The target is a transmembrane anchor protein from bacteria, and the binder is an antibody Fv with a heavy chain (HC) and a light chain (LC).

Target sequence: MKSDEVTVTLKPGEASEIKLEMLDKATVSYEWATDGVPVNHDTHGEPYNGPKGYYHSYSKAKQVKGDKGEFTAIFDGTHGWFWRNRSNRDVTITLKTKGEYLSVKRVI

Starting design, HC then LC: VH: QVQLVESGGGVVQPGRSLRLSCAASGFTLSEYSMHWVRQAPGKGLEWVAIIRYYGGFKYYADSVKGRFTISRDNSKNTLHLQMNSLRAEDTAIYYCARRPPPGSSGGGSKLDEVWGQGTTVTVSS VL: QSVLTQPPSVSEAPRQRVTISCSGSSSNIGFFLVNWYQQFPGKAPKLLIYYDDRRASGVSDRFSGSKSGTSASLAISGLQSEDEAYYYCAARDLSRGTLVFGGGTKLTVL

Modelled complex:
Amino acid sequence: MKSDEVTVTLKPGEASEIKLEMLDKATVSYEWATDGVPVNHDTHGEPYNGPKGYYHSYSKAKQVKGDKGEFTAIFDGTHGWFWRNRSNRDVTITLKTKGEYLSVKRVI
Amino acid sequence: QVQLVESGGGVVQPGRSLRLSCAASGFTLSEYSMHWVRQAPGKGLEWVAIIRYYGGFKYYADSVKGRFTISRDNSKNTLHLQMNSLRAEDTAIYYCARRPPPGSSGGGSKLDEVWGQGTTVTVSS
Amino acid sequence: QSVLTQPPSVSEAPRQRVTISCSGSSSNIGFFLVNWYQQFPGKAPKLLIYYDDRRASGVSDRFSGSKSGTSASLAISGLQSEDEAYYYCAARDLSRGTLVFGGGTKLTVL
Repeated sequence: MKSDEVTVTLKPGEASEIKLEMLDKATVSYEWATDGVPVNHDTHGEPYNGPKGYYHSYSKAKQVKGDKGEFTAIFDGTHGWFWRNRSNRDVTITLKTKGEYLSVKRVI
Repeated sequence: QVQLVESGGGVVQPGRSLRLSCAASGFTLSEYSMHWVRQAPGKGLEWVAIIRYYGGFKYYADSVKGRFTISRDNSKNTLHLQMNSLRAEDTAIYYCARRPPPGSSGGGSKLDEVWGQGTTVTVSS
Repeated sequence: QSVLTQPPSVSEAPRQRVTISCSGSSSNIGFFLVNWYQQFPGKAPKLLIYYDDRRASGVSDRFSGSKSGTSASLAISGLQSEDEAYYYCAARDLSRGTLVFGGGTKLTVL
């Protein structure tokens, strides 16, 4: 069981991704919020040894200021949060994670 | 209108079997994780089993593991609970319920849990 | 014994505020999200609060959820006679690998 807090700042138009390494059937709870600027997000997983280009989306929405949830990994792989800032202002995002993961990786 | 309707309950002797059904309308059952929760007379809620929307992965409470099987028929939009080797302690109202998807940012009725009205199983000599 | 501990009953006068506690451990409430359910006699449970503090569709803002450490709380303000019901907390528990419910709390509006 691990617990992490990660902060990401996105300039206008930028995107970023935070991923957890998770084994199949592992569960994580999370909450992320912006500093008030909305972002587009996709919470998704990519299997280590899956079909090329395959991923599964757990949650996604456009122009939101946060998301809180809990998901169970459906395969061994990397499972995480993609954000894109479509606004004309900088946005700071704070992500909190708690659960059954092996490590946290930043992916740009 | 989103709805779940359970059926198949009844009175049976210990050691017998029953098969519960849960008919879903107003949504596609295979897009959601579905679970069974039971409530013994005068008691609280007890989780029984879940079938996940992805991969059909199934999980059971220790009290029913090896005796109960959760399944779904996507063509008929129905959820099932096969209950074998029934015991007196399995006596309860059995509810089926739709779990919300992961995440909360979308809001609206997609995040609602939907429960059926229950079907009663009585196991007695 | 219930993995999540709730008081068996609470009571309060109309228009007042009541809280219902749910005590767990790091293997459940500490790491995972808490849901709250309302159940009237003879009826199915209804989701009130999900993911610790989010209100379900159509739920009055008189209902609120919170969490601190390994304990969760449901607060009901402006009590009405229609709030008289059973209330259950629930969370995933790592030790059991499953969803667990609290024992339930009967709310009486005096």

Everything here is computed, not measured: the structures are models, and each verdict on binding reflects how a structure prediction model scores that variant's interface. Residues are numbered sequentially along each chain.

What happens when Y59 in CDR-H2 of the HC becomes proline, Y59P?

Result: This mutation is predicted to be helpful, by a clear margin, and it joins the working design. In the starting model, HC Y59 packs against target K25; P59 makes no steady contact with the target. Elsewhere, LC F31 now also packs against target K2. The lost contact evidently isn't essential, but the contacts don't show why proline does better. A stiffer loop is one possible reason.

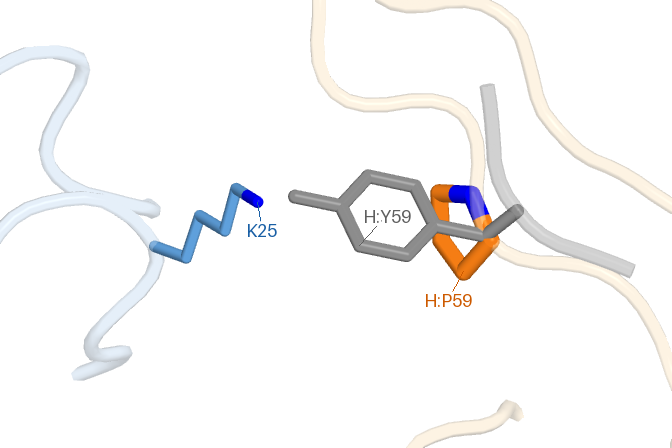
HC Y59P beside target K25, with the old side chain in gray, the new one in orange and the target in blue. Each close-up shows one of several predicted models, with close polar atoms joined by dashes; the text follows the consensus of the predictions, so the two can differ.

Next, two mutations together: Y54T in CDR-H2 of the HC and L94D in CDR-L3 of the LC. How does the pair fare?

Result: The pair is predicted to be strongly harmful, so the working design stays as it was. There, HC Y54 packs on target H56, Y58 and I74, and its side chain hydrogen-bonds to the backbone of T72. LC L94 packs on M1 and E100. The model can't place the variant with confidence, so its new contacts can't be read. Aspartate puts a negative charge near target E100, which may repel it, but the two mutations can't be judged separately.

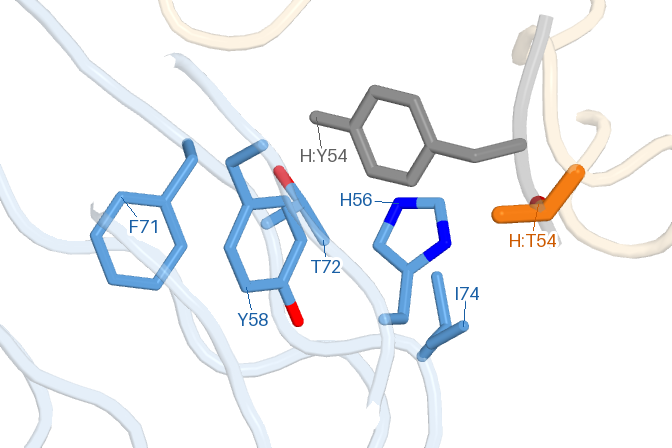
HC Y54T laid onto the earlier design's pose, with target H56, Y58, F71, T72 and I74.

Can the HC take F57Q in CDR-H2 along with S105R in CDR-H3?

Result: This variant is predicted to be badly harmful and is dropped. In the working design, HC F57 packs on target K25. The small S105 packs on D67, hydrogen-bonds through its side chain to H41 and D67, and adds a backbone hydrogen bond to D67. With both mutations, no reliable binding pose emerges. Arginine's charge could suit D67, but its bulk may not fit where serine sits. Which mutation does more damage remains open.

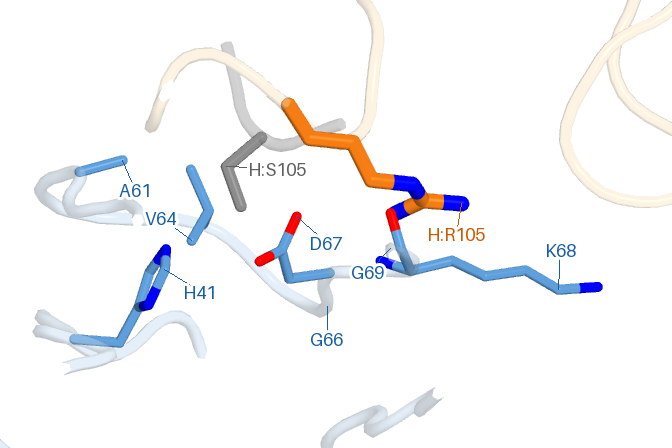
HC S105R laid onto the earlier design's pose, with target H41, A61, V64, G66, D67, K68 and G69.

What if G103, in CDR-H3 of the HC, becomes asparagine, G103N?

Result: This single mutation is predicted to be very harmful, and the working design is unchanged. HC G103 makes only slight contact with target Y30, S59, D67, K68 and G69, yet it sits close to all of them. The variant's pose is too uncertain to interpret. Since glycine has no side chain, the likeliest problem is the added bulk in a tight space.

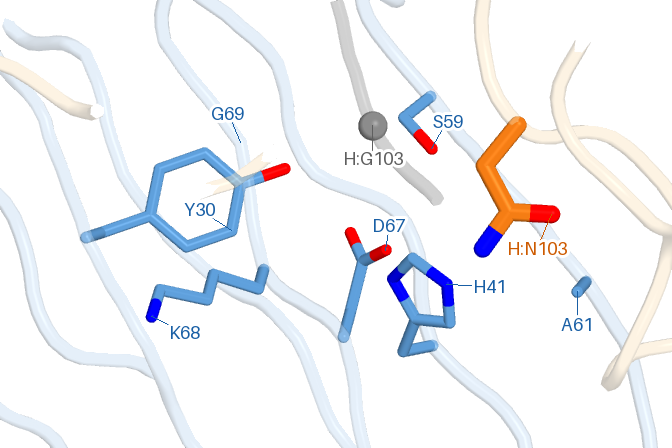
HC G103N laid onto the earlier design's pose, with target Y30, H41, S59, A61, D67, K68 and G69.

Two conservative-looking swaps in CDR-L1 of the LC come next: F31Y and L33V. What do they do?

Result: Together they are predicted to be severely harmful, and neither is kept. LC F31 packs on target M1, K2, K98 and G99, while L33 packs on S29, G69 and E70. Each also makes a hydrogen bond through its own backbone, F31 to S29 and L33 to E70. The variant has no trustworthy pose. Tyrosine adds a polar group and valine is smaller than leucine; either change might upset this packing, but the pair doesn't say which.

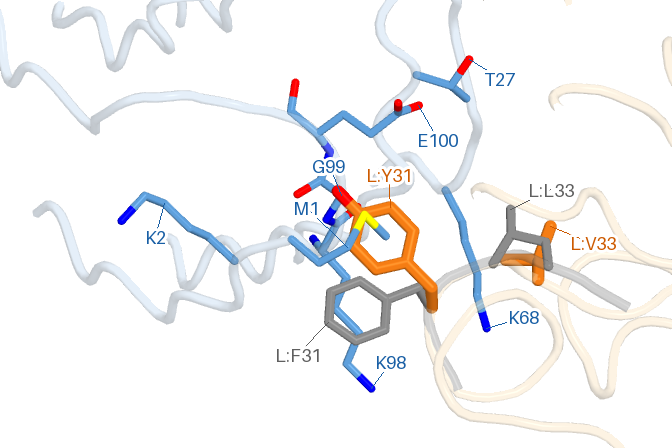
LC F31Y and L33V laid onto the earlier design's pose, with target M1, K2, T27, K68, K98, G99 and E100.

How about Y54G in CDR-H2 of the HC with F31R in CDR-L1 of the LC?

Result: The combination is predicted to be heavily harmful, leaving the working design in place. Y54G removes the side chain that packs on target H56, Y58 and I74 and bonds to the T72 backbone. F31R replaces an aromatic ring that packs beside K2 and K98. Again the model settles on no dependable pose. Arginine's positive charge next to two lysines is a plausible source of repulsion, though the loss at HC 54 may matter as well.

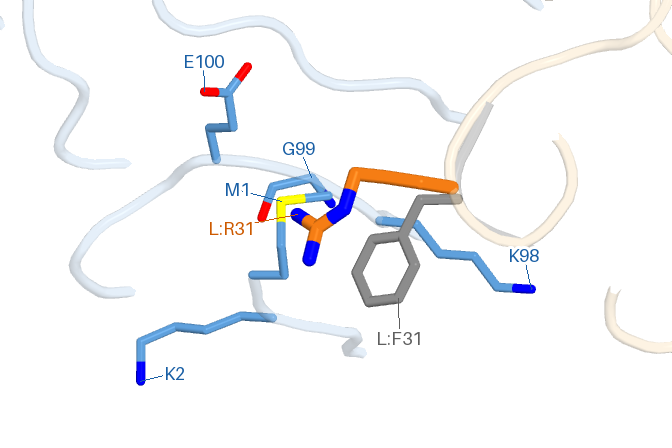
LC F31R laid onto the earlier design's pose, with target M1, K2, K98, G99 and E100.

Now two LC mutations: F32L in CDR-L1 and A56P in CDR-L2. Better or worse?

Result: The pair is predicted to be helpful, and both mutations enter the working design. LC F32 packs on target M1, T27 and E70; L32 keeps T27 and E70 but loses M1. Position 56 has no steady contact with the target before or after. Leucine stays hydrophobic while being smaller, which may explain why most of the packing survives. The gain itself isn't explained by the contacts, and it can't be divided between the two.

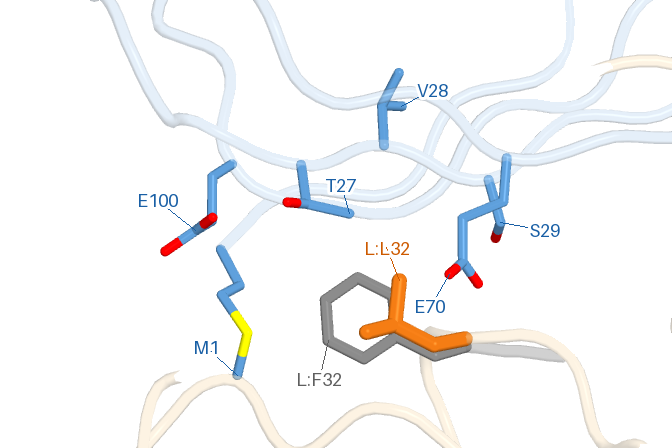
LC F32L with target M1, T27, V28, S29, E70 and E100.

What follows from two HC mutations, Y54A in CDR-H2 and D112N in CDR-H3?

Result: This variant is predicted to be helpful, and it becomes the working design. HC Y54 had packed on target H56 and I74 and hydrogen-bonded to the T72 backbone; A54 keeps only the I74 packing. Meanwhile HC R52 gains a salt bridge with D24, a hydrogen bond to the backbone of A73 and packing on I74. Alanine's smaller size may make room for that arginine. D112N touches nothing steadily on the target, but its share in the gain is untested.

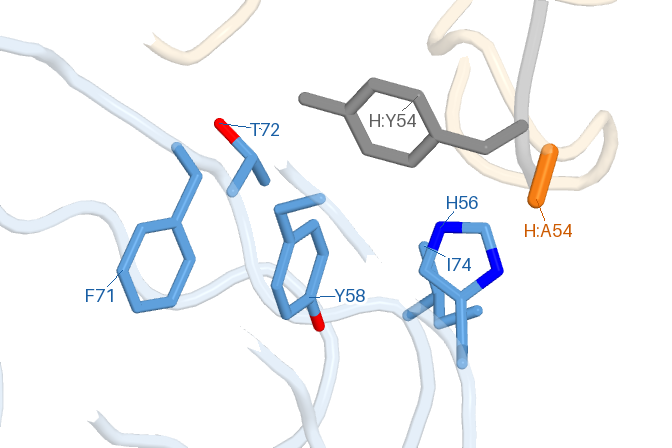
HC Y54A with target H56, Y58, F71, T72 and I74.

Which way do Y53F in CDR-H2 and S104G in CDR-H3, both on the HC, move the design?

Result: They are predicted to be harmful, though not drastically, and the working design stands. HC Y53 packs on target Y58 and I74 and bonds through its side chain to the T72 backbone. F53 keeps the packing and adds H56, but loses that bond. S104 bonds to D67 and K68 through both side chain and backbone; G104 retains only the backbone bonds. Two lost hydroxyl groups offer a simple explanation, without showing which counts for more.

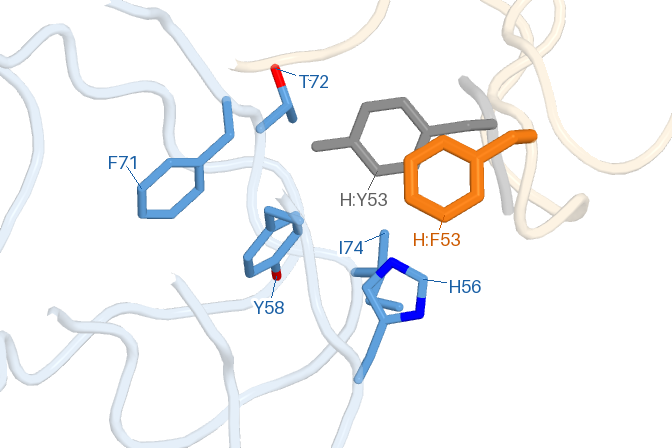
HC Y53F with target H56, Y58, F71, T72 and I74.

What does a large aromatic do at HC position 103, in CDR-H3? This variant combines G103Y with L94H in CDR-L3 of the LC.

Result: It is predicted to be profoundly harmful and goes no further. HC G103 lies close to target Y30, S59, D67, K68 and G69 without packing firmly on any of them, and LC L94 packs on M1 and E100. No confident placement is available for the variant. Tyrosine's bulk is a likely difficulty at position 103, but L94H also swaps a hydrophobic side chain for a more polar one, so the blame can't be assigned.

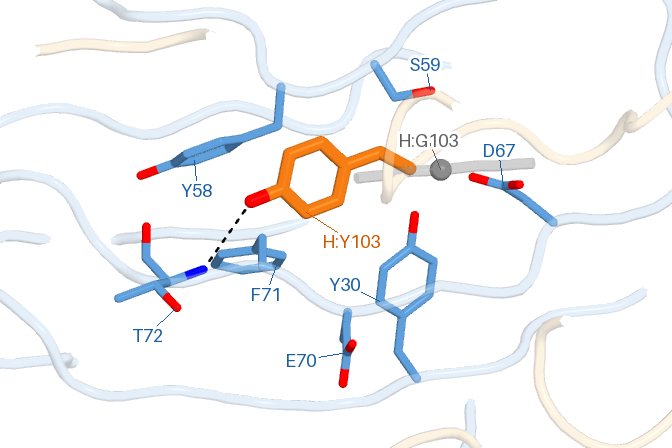
HC G103Y with target Y30, Y58, S59, D67, E70, F71 and T72.

Would small polar changes be tolerated, with A54S in CDR-H2 of the HC and L94N in CDR-L3 of the LC?

Result: The pair is predicted to be moderately harmful, so A54 and L94 remain. Curiously, the direct contacts hold: S54 still packs on target I74, and N94 still packs on M1 and E100. Losses appear elsewhere, where HC S105 no longer packs on V64, LC L32 on T27, or LC L33 on K68. Both mutations add polarity to greasy contacts, which may weaken them, but the contacts give no firm explanation.

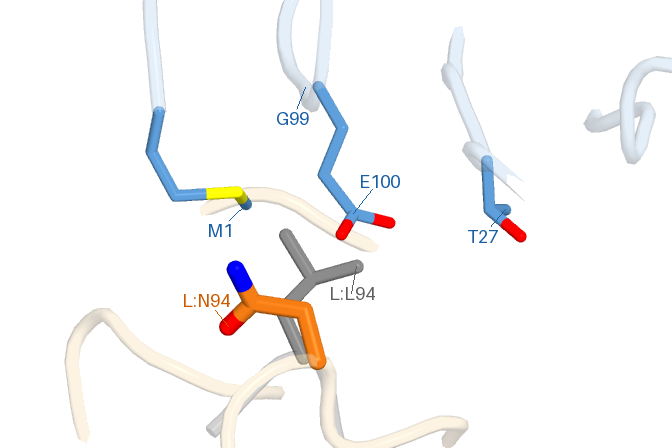
LC L94N with target M1, T27, G99 and E100.

What happens with F57L in CDR-H2 of the HC and L32G in CDR-L1 of the LC?

Result: This variant is predicted to be extremely harmful, and the working design is retained. HC F57 packs on target K25 and T72; L57 keeps only K25. LC L32 packs on T27 and E70, whereas G32 has no steady contact. The salt bridge between HC R99 and target E70 disappears too, and a few new LC contacts don't make up for it. Both mutations shrink hydrophobic side chains, so lost packing is a reasonable guess, with the shares unknown.

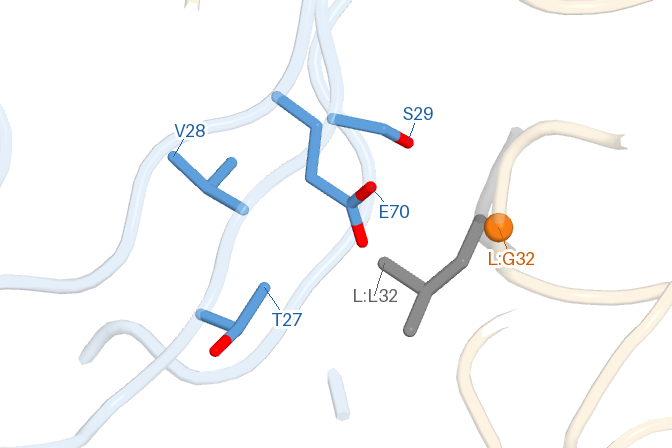
LC L32G with target T27, V28, S29 and E70.

How do two smaller HC residues perform, Y53N in CDR-H2 and S105G in CDR-H3?

Result: They are predicted to be sharply harmful, and neither is adopted. N53 loses every steady contact that Y53 had: packing on target Y58 and I74 and the bond to the T72 backbone. G105 gives up S105's bonds to H41 and D67 and its packing on V64 and D67, gaining only a backbone bond with K68. HC R52 also loses its contacts with D24, A73 and I74. Missing side-chain contacts probably explain much of this, but not how much each mutation contributes.

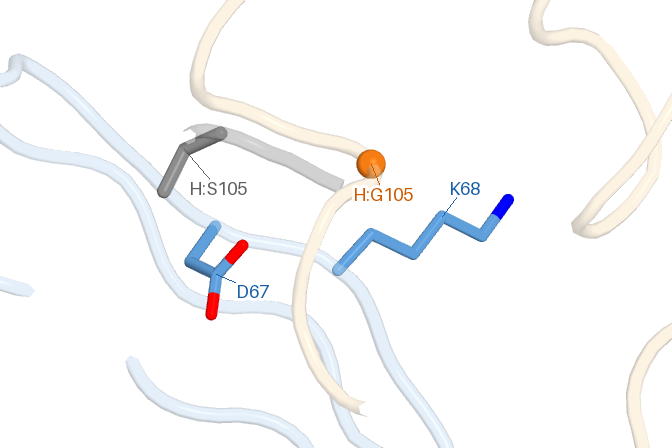
HC S105G, with the old binder laid onto the new pose, and target D67 and K68.

Finally, what does S104Q do on its own in CDR-H3 of the HC?

Result: This mutation is predicted to be harmful to a moderate degree, and S104 stays. The serine's bonds to target D67 and K68 vanish, leaving Q104 only lightly in contact with S59, D67 and K68. HC R99 loses its salt bridge with E70, and HC Y53 shifts its hydrogen bond from the T72 backbone to H56. Glutamine is polar too, so its greater size is the more likely trouble.

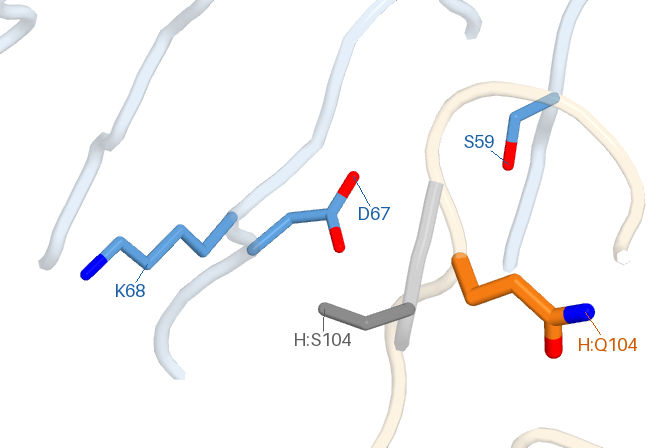
HC S104Q with target S59, D67 and K68.

The best design is therefore the one carrying HC Y59P, Y54A and D112N with LC F32L and A56P. It is predicted to be far better than the start.

Final design, HC then LC: VH: QVQLVESGGGVVQPGRSLRLSCAASGFTLSEYSMHWVRQAPGKGLEWVAIIRYAGGFKPYADSVKGRFTISRDNSKNTLHLQMNSLRAEDTAIYYCARRPPPGSSGGGSKLNEVWGQGTTVTVSS VL: QSVLTQPPSVSEAPRQRVTISCSGSSSNIGFLLVNWYQQFPGKAPKLLIYYDDRRPSGVSDRFSGSKSGTSASLAISGLQSEDEAYYYCAARDLSRGTLVFGGGTKLTVL

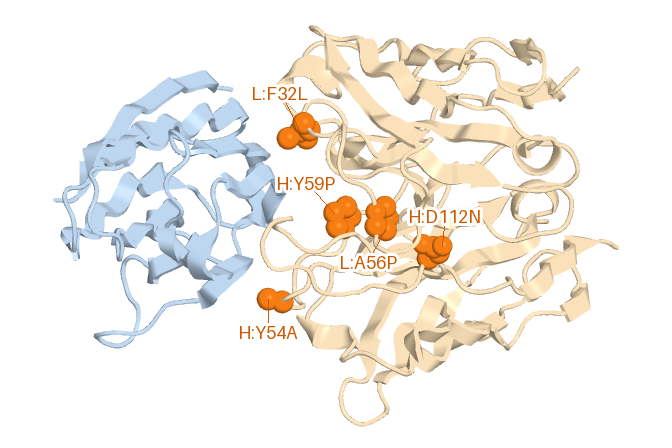
The whole final complex, with the target in pale blue, the binder in pale orange and the side chains that differ from the start as orange spheres.

What does this target want from a binder? Around target D67 and K68, the predictions favor a compact CDR-H3: glycine at HC 103, and small serines at 104 and 105 that can hydrogen-bond. Bulk at 103 or 104 is best avoided, while larger or smaller replacements at 105 failed only in combination with other mutations. In CDR-H2, tyrosine at 53 offers both packing and a hydrogen bond, and phenylalanine at 57 packs well, though both were tested only in pairs. Position 54 does best as alanine, beside an arginine at 52 that reaches target D24. Position 59 does not need its tyrosine.

On the LC, the predictions favor hydrophobic side chains at 31, 32, 33 and 94, with leucine suiting 32. A positive charge at 31, near target K2 and K98, and a negative one at 94, near E100, look risky, though neither was tested alone. Aspartates at LC 52 and 53 form modelled salt bridges with target K68; they were never varied, so keeping them is a sensible default, not a tested rule.